Mutating a nanobody against an N-acetyltransferase

The target is an N-acetyltransferase from Paenibacillaceae.

Target sequence: MNGNGNEDEVRSGSGSADDIVAEKQGNGYVLKGPEGQAGEITYRPADAATWILDHTYVDPRYRGGNLAKRLLNLVVGEARAKGIKIIPACSYALAQFRRNAEYADVWKQ

Starting nanobody, with both chains numbered sequentially: QVQLQESGGGTVQPGGSLKLSCSAAPERTSNIDYMGWFRQAPGQEREFVAGINWIVEYAYYADSVKGRFTISRDNAMNAVYLQMNSVKAEDTAVYYCAAGGSPGFPLRPEEYAYWGQGTQVTVSS

A model of the two together, with the target as the first chain:
């Protein structure tokens, strides 16, 4: 008689991105992990007070986590510190600005 | 995980100065983008004091401490400092070092993954 009732469901919540380091790279940031670059975000100046945020990418190995949000918040934090407004010209940034009123102060409309 | 230890608290007269230190025991600091200081007076909510972006070293200050407090970091010592000048009675609180916050939302305590035990600062004549 083989009565073996195992729960196969895996709990979520493990921080698999603990070894991913953010670095400033030109006008933007990169995320570097032990297996290479994990993501990137870039912007370019439109004028002295405005950036165009034109690229956000996360390697498929790390999707489903918070790396895109981490990259966005690095740019948003820098923009706020410098008095800069952002034109969200990539789909991720635009969606986040539309969904979250907390970005309204940096959104160049 | 990161362990944070505050030091430098104590009693100081109004108008005086005090320097707080926070040491991070680095086992895994790779995902830390922001460190900050919070404070909590009896009967009050924990409030943001100052923070620093670990990547590009931009500092952010609560309005109540601008011009009086300075936050700084030392990469070699893996440490953050809070220089408190021109202290007021209203600065009396337990001061907490925090790490792992988001540069976009420095004021949110829930964004910080690591916290020190706190150090008491008392401003009295």
């Amino acid at each position: 008689m083989n009565g073996n009732g195992n729960e196969d469901e895996v709990r979520s919540g493990s921080g698999s991105a603990d070894d991913i380091v953010a670095e400033k790279q030109g006008n933007g940031y990169v995320l570097k992990g032990p297996e290479g670059q994990a993501g990137e975000i870039t912007y370019r100046p439109a004028d002295a007070a405005t950036w165009i945020l034109d690229h956000t990418y996360v390697d498929p190995r790390y999707r489903g986590g918070n790396l895109a949000k981490r990259l966005l918040n690095l740019v948003v934090g820098e923009a706020r510190a410098k008095g800069i407004k952002i034109i969200p010209a990539c789909s991720y940034a635009l969606a986040q600005f539309r969904r979250n009123a907390e970005y309204a102060d940096v959104w160049k409309q | 995980q990161v362990q944070l230890q505050e030091s430098g608290g104590g009693t100081v007269q109004p108008g005086g100065s005090l320097k707080l230190s926070c040491s991070a025991a680095p086992e895994r600091t790779s995902n830390i983008d922001y460190m900050g200081w919070f404070r909590q007076a009896p009967g009050q909510e924990r409030e943001f004091v100052a923070g620093i972006n670990w990547i590009v070293e931009y500092a952010y200050y609560a309005d109540s401490v601008k011009g009086r407090f300075t936050i700084s970091r030392d990469n070699a010592m893996n440490a953050v400092y809070l220089q408190m000048n021109s202290v007021k009675a209203e600065d009396t609180a337990v001061y907490y070092c925090a790490a792992g916050g988001s540069p976009g939302f420095p004021l949110r305590p829930e964004e910080y993954a690591y916290w020190g035990q706190g150090t008491q600062v008392t401003v009295s004549s």

Every structure and every effect on binding described here is computed rather than measured.

Does the nanobody mutation D33I reduce affinity for the target? Prediction: yes, affinity seems to fall sharply. In the starting design, Asp33 of CDR1 forms a salt bridge with the target's Arg70 and rests against its Leu74. With isoleucine there, no reliable binding arrangement emerges. A hydrocarbon side chain might suit leucine, but it cannot pair with arginine's positive charge, which is the likely problem. The starting design remains the parent sequence.

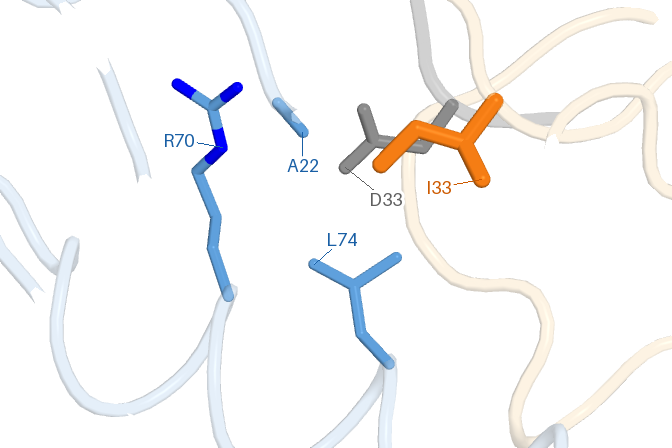
D33I is shown near target Ala22, Arg70 and Leu74, with the old side chain gray, the new one orange and target residues blue. These views use one predicted model apiece and draw its polar contacts as dashes; the discussion ignores those that don't recur across predictions.

I'm curious whether you think S30E with D33G holds the target more firmly than the parent sequence does. Prediction: no, far less firmly. The binder's Ser30, also in CDR1, hydrogen-bonds to the backbone of target Asp18 and lies against target Asp19. The mutant cannot be placed convincingly. Glutamate would bring negative charge toward those aspartates, and glycine cannot make the salt bridge, so either mutation could be responsible.

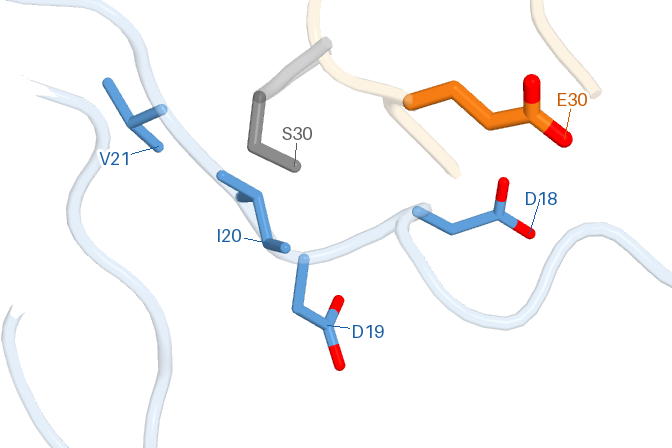
S30E is overlaid on the earlier pose, beside target Asp18, Asp19, Ile20 and Val21.

True or false: I55V with G104N strengthens binding. Prediction: false; binding gets weaker. In CDR2, Val55 keeps isoleucine's contacts with target Ala22, Glu23, Lys24 and Tyr29, and adds Leu74. In CDR3, Asn104 keeps glycine's backbone hydrogen bond to target Arg80, but trades the backbone-to-backbone bond with target Asn73 for other hydrogen bonds to Asn73 and Tyr103. The binder's Phe105 meanwhile loses target Tyr103. The new contacts apparently do not repay the rearrangement, though neither mutation can be singled out.

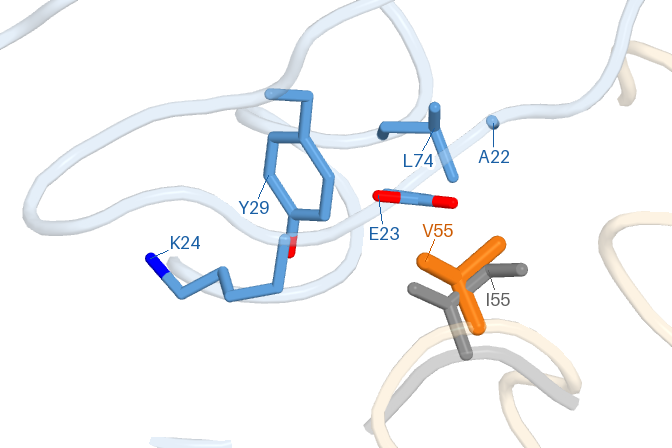
I55V is shown with target Ala22, Glu23, Lys24, Tyr29 and Leu74.

Does F105N reduce the binder's affinity? Prediction: no, affinity seems to increase. Phe105 of CDR3 lies against target Asn73, Glu102 and Tyr103, whereas the smaller, polar asparagine only grazes Arg80 and Glu102. The binder's Gly104 loses its backbone bond with target Asn73, but its Ser102 settles against that residue, exchanging its earlier hydrogen bond for ones involving the backbones. Removing the ring may let the loop sit more comfortably. This mutant becomes the parent sequence.

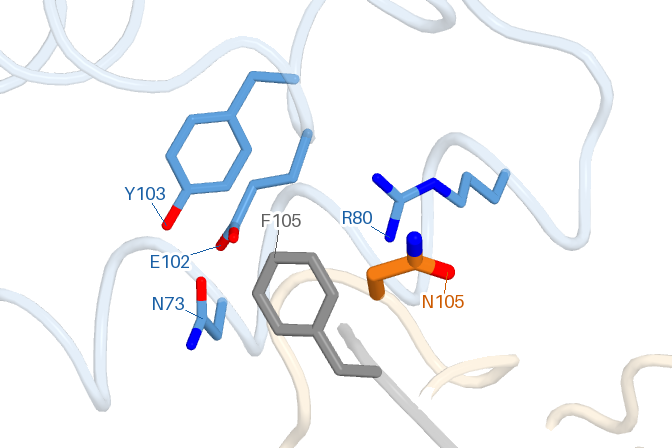
F105N is shown with target Asn73, Arg80, Glu102 and Tyr103.

I would welcome your view: do P103D and P106K together leave the target more firmly bound? Prediction: no, much less firmly. Both CDR3 prolines make only light contact, Pro103 with target Asn73 and Arg80, and Pro106 with Arg80. Yet without them no credible complex forms. Proline restricts the backbone, so the pair may hold the loop in shape, although the new charges could also be at fault.

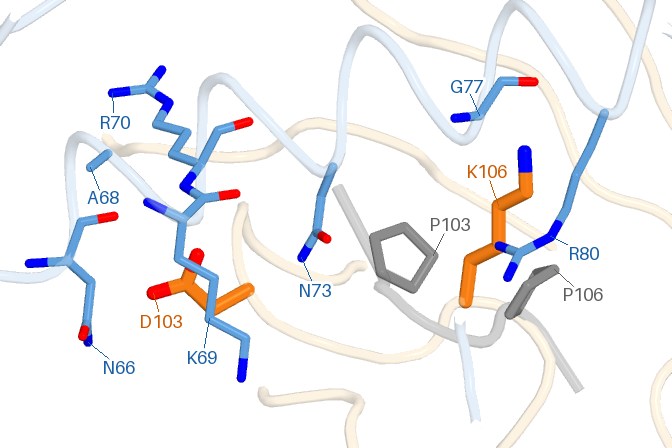
P103D and P106K are overlaid on the earlier pose, near target residues including Lys69, Arg70, Asn73 and Arg80.

True or false: D33I with P106Y strengthens binding. Prediction: false; binding gets far weaker. The binder gives up the aspartate that pairs with target Arg70 and the proline that brushes target Arg80, and its position becomes uncertain. D33I was damaging alone, so we learn little about the tyrosine beyond its failure to compensate.

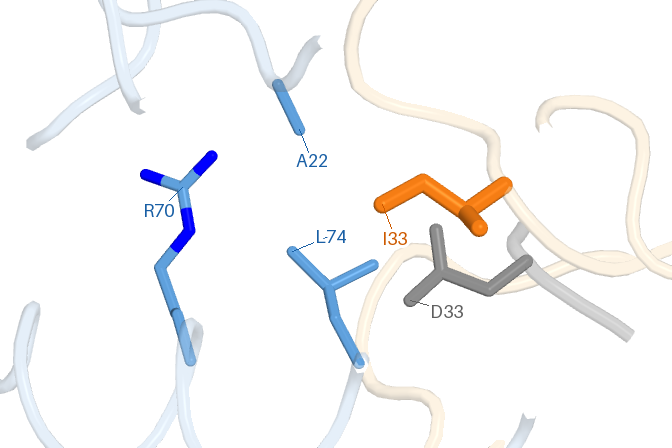
D33I is shown with target Ala22, Arg70 and Leu74.

Does D33I alone reduce affinity now that the parent sequence carries Asn105? Prediction: yes, affinity seems to drop steeply. The binder's Asp33 still meets target Arg70 and Leu74 in this parent, and isoleucine again leaves no dependable fit. The change in CDR3 does not appear to make the salt bridge dispensable.

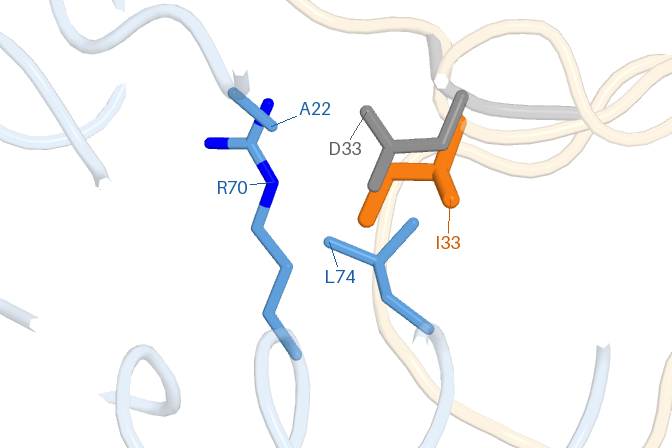
D33I is overlaid on the earlier pose, beside target Ala22, Arg70 and Leu74.

I wonder whether you expect N53L to grip the target more firmly than the parent sequence. Prediction: no, far less firmly. Asn53 of CDR2 only skims target Leu74. Leucine instead presses against target Glu78, and the binder shifts, pulling its Ser102 away from target Asn73 and Leu74 and toward Arg70. A greasy side chain is a poor partner for a charged one, and the disturbance to CDR3 may add to the cost.

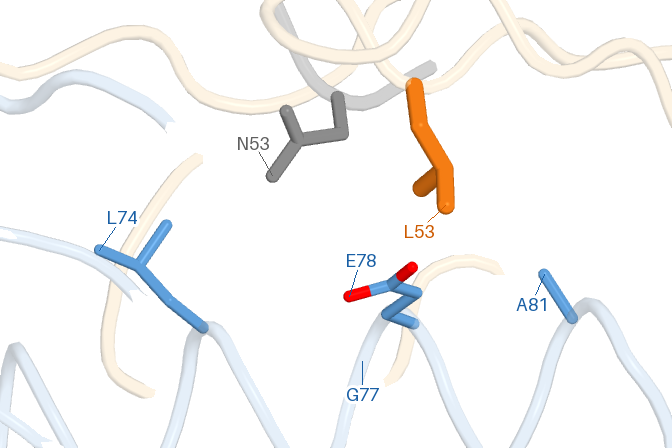
N53L is shown with target Leu74, Gly77, Glu78 and Ala81.

True or false: L107T strengthens binding. Prediction: false; binding weakens. Neither leucine nor threonine at this CDR3 position makes lasting contact with the target, but the binder's Ser102 loses its hydrogen bond to the backbone of target Asn73. Leucine may therefore act indirectly, supporting the loop in a way that the smaller, more polar threonine cannot.

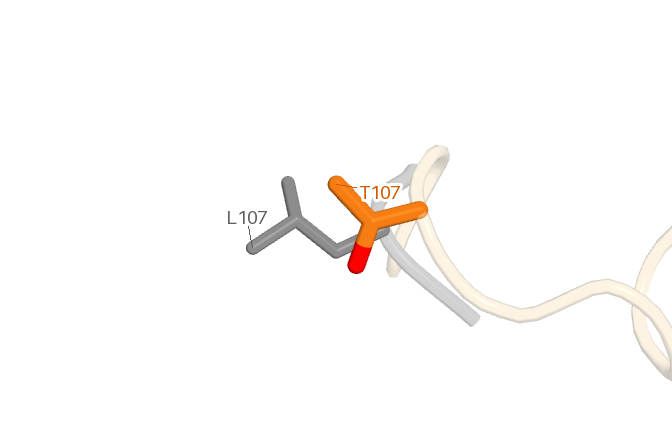
L107T is shown with no target residue close enough to draw.

Do N31A and Y58H together reduce affinity? Prediction: yes, affinity seems to decrease. In CDR1, Asn31 lightly brushes target Asp18 and Arg70, and alanine adds only faint contact with Ala17 and Ile20. In CDR2, His58 keeps tyrosine's place against target Glu78, Ala81 and Lys82 but loses the hydrogen bond to Lys82, perhaps because it is shorter. That loss is a plausible cause, though N31A may contribute.

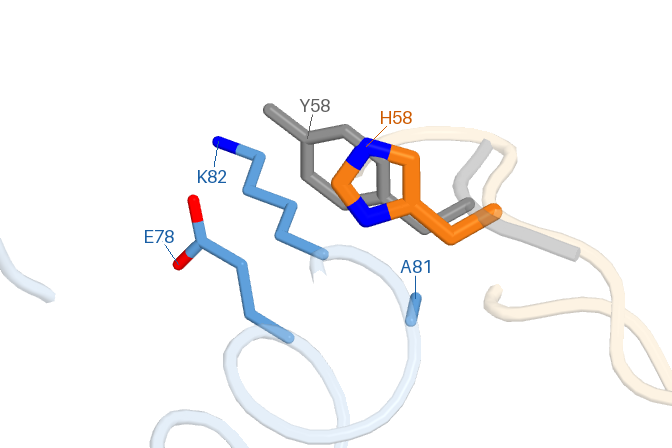
Y58H is shown with target Glu78, Ala81 and Lys82.

What is your instinct: does E111S leave the target more firmly bound? Prediction: no, much less firmly. Glu111 of CDR3 sits near the target's Glu102, so a neutral serine might be expected to relieve repulsion. Instead, the mutant finds no trustworthy position on the target. The contacts do not explain this result.

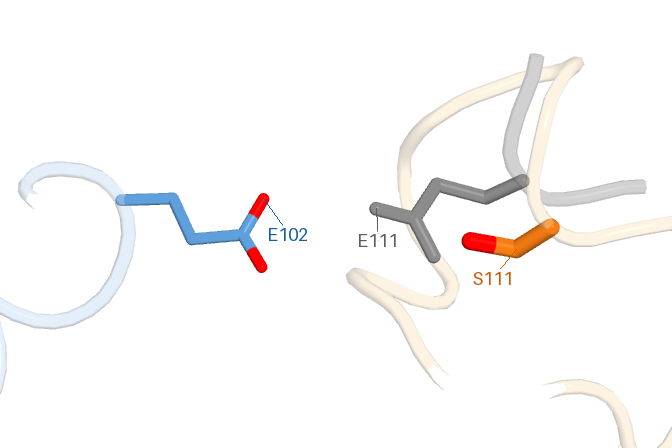
E111S is shown with target Glu102.

True or false: P103H strengthens binding. Prediction: false; binding gets much weaker. The binder's Pro103 only grazes target Asn73 and Arg80, while histidine reaches target Asn66. CDR2 and its flank gain contacts with target Leu74 and Gly77, but the binder's Ser102 loses its hydrogen bonds and close fit with target Asn73. Both mutants lacking Pro103 fare badly, consistent with proline shaping this loop.

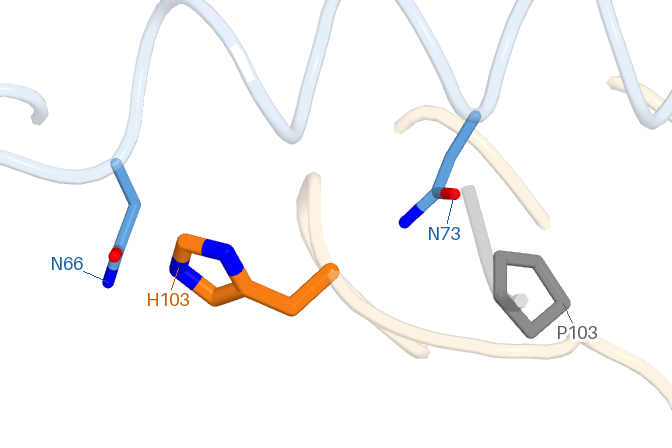
P103H is shown near target Asn66 and Asn73, with the old binder overlaid on the new pose.

Does N105F with E111Q reduce affinity? Prediction: yes, affinity seems to decrease greatly. The binder's restored Phe105 lies against target Glu102 and Tyr103 again, and its Ser102 reverts to the earlier way of bonding to target Asn73. Its Gln111 removes the like charge near target Glu102 but makes no lasting contact. Undoing F105N probably costs something, and the serine mutant suggests that losing Glu111 does too, but their shares cannot be separated.

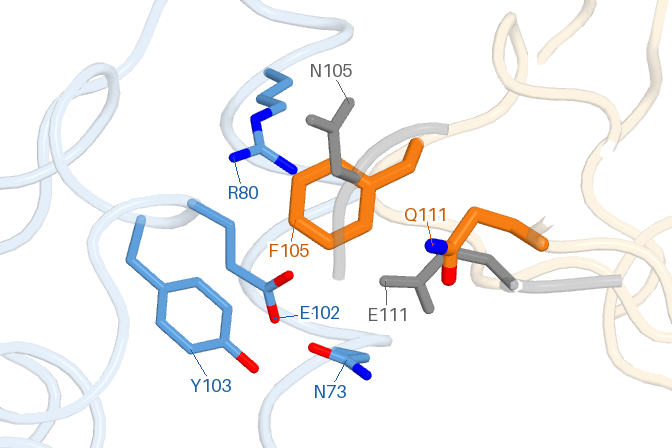
N105F and E111Q are shown with target Asn73, Arg80, Glu102 and Tyr103.

I'd appreciate your insight on whether S30V with G104W holds the target more firmly. Prediction: no, far less firmly. In the parent sequence, Ser30 hydrogen-bonds with target Asp18 and Arg70 and touches Val21, while the binder's Gly104 bonds through its backbone to target Arg80. The mutant has no convincing docked arrangement. Valine lacks serine's hydroxyl, and tryptophan may crowd a place suited to glycine; either could matter.

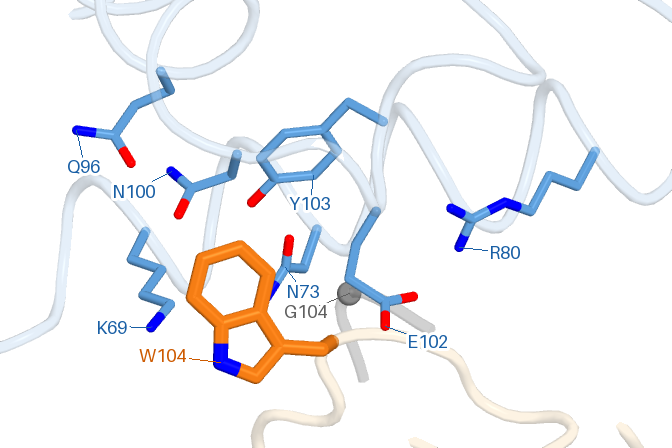
G104W is shown among target residues including Asn73, Arg80, Glu102 and Tyr103.

True or false: E57G with A113E strengthens binding. Prediction: true, binding improves. Neither position 57 in CDR2 nor position 113 in CDR3 contacts the target consistently, before or after, and the binder's Tyr58 even loses contact with target Ala81. The contacts do not account for the gain. Loop shape or charge distribution might, and neither mutation can take the credit alone. Both join F105N in the parent sequence.

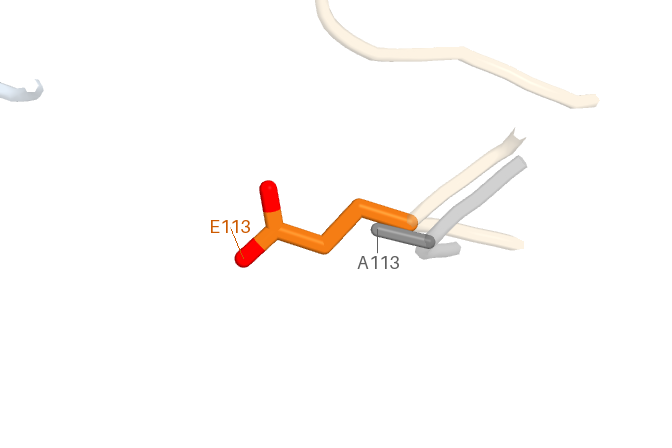
A113E is shown with no target residue close enough to draw.

Do D33I and L107T together reduce the affinity of this new parent? Prediction: yes, affinity seems to fall a long way. The binder's Asp33 still pairs with target Arg70, while its Leu107 has no regular partner on the target. Replacing both leaves the complex poorly defined. Each mutation was unfavorable alone, and combining them offers no rescue.

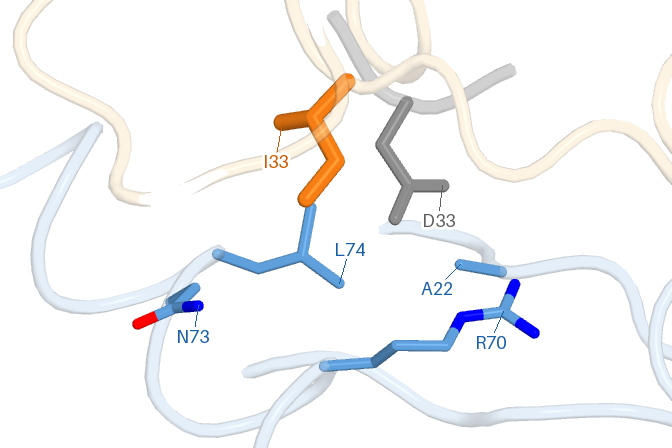
D33I is shown with target Ala22, Arg70, Asn73 and Leu74.

I'm curious whether D33I by itself leaves the target more firmly bound than this parent sequence does. Prediction: no, far less firmly. Even with the binder's Leu107 intact, replacing the aspartate that meets target Arg70 and Leu74 leaves no reliable complex. The same result in every parent sequence points to a persistent need for that charge pair.

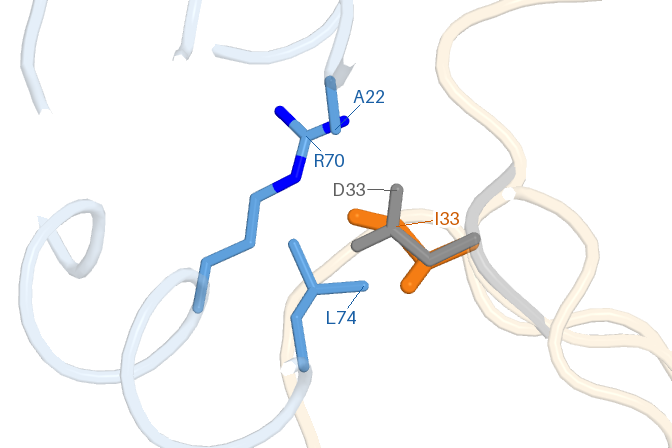
D33I is overlaid on the earlier pose, next to target Ala22, Arg70 and Leu74.

The best design overall carries E57G, F105N and A113E. It is predicted to bind better than the starting nanobody, with moderate confidence in its modelled interface.

Final sequence: QVQLQESGGGTVQPGGSLKLSCSAAPERTSNIDYMGWFRQAPGQEREFVAGINWIVGYAYYADSVKGRFTISRDNAMNAVYLQMNSVKAEDTAVYYCAAGGSPGNPLRPEEYEYWGQGTQVTVSS

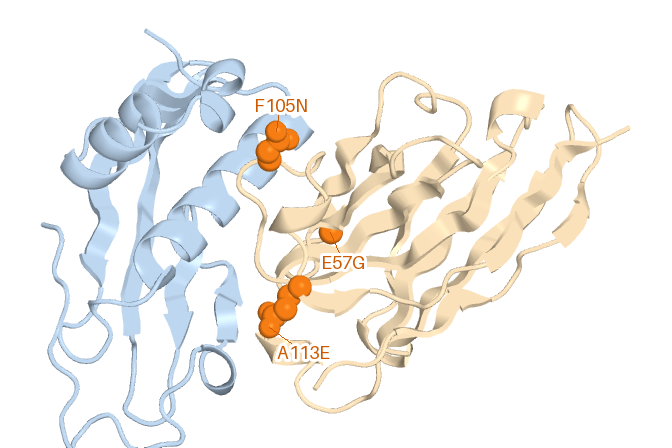
The whole final complex is shown with the target pale blue, the binder pale orange and the side chains that differ from the start as orange spheres.

So what does this target want from a binder? The predictions most consistently favor aspartate at binder position 33, paired with target Arg70 and resting on Leu74. In CDR2 they keep hydrophobic Ile55 and Val56 against the target strand from Ala22 to Lys24, and Tyr58, whose ring and hydroxyl suit target Glu78 and Lys82. In CDR3 they keep a small, polar Ser102 at target Asn73, the backbone of Gly104 at target Arg80, and a positive Arg108 at target Glu102. The binder's Tyr60 and Pro106 also lie against target Arg80, and its Ser30 against target Val21.

Around those contacts, the predictions favor asparagine over phenylalanine at binder position 105, and Gly57 with Glu113 as a pair. They disfavor replacing the binder's Asp33 or Pro103, and they disfavor leucine at 53, threonine at 107 and neutral side chains at 111. Larger residues at 30 and 104 also look risky, though they appear only alongside other mutations. Above all, the predictions favor preserving the salt bridge to target Arg70 and the seating of CDR3, including loop residues that hardly meet the target.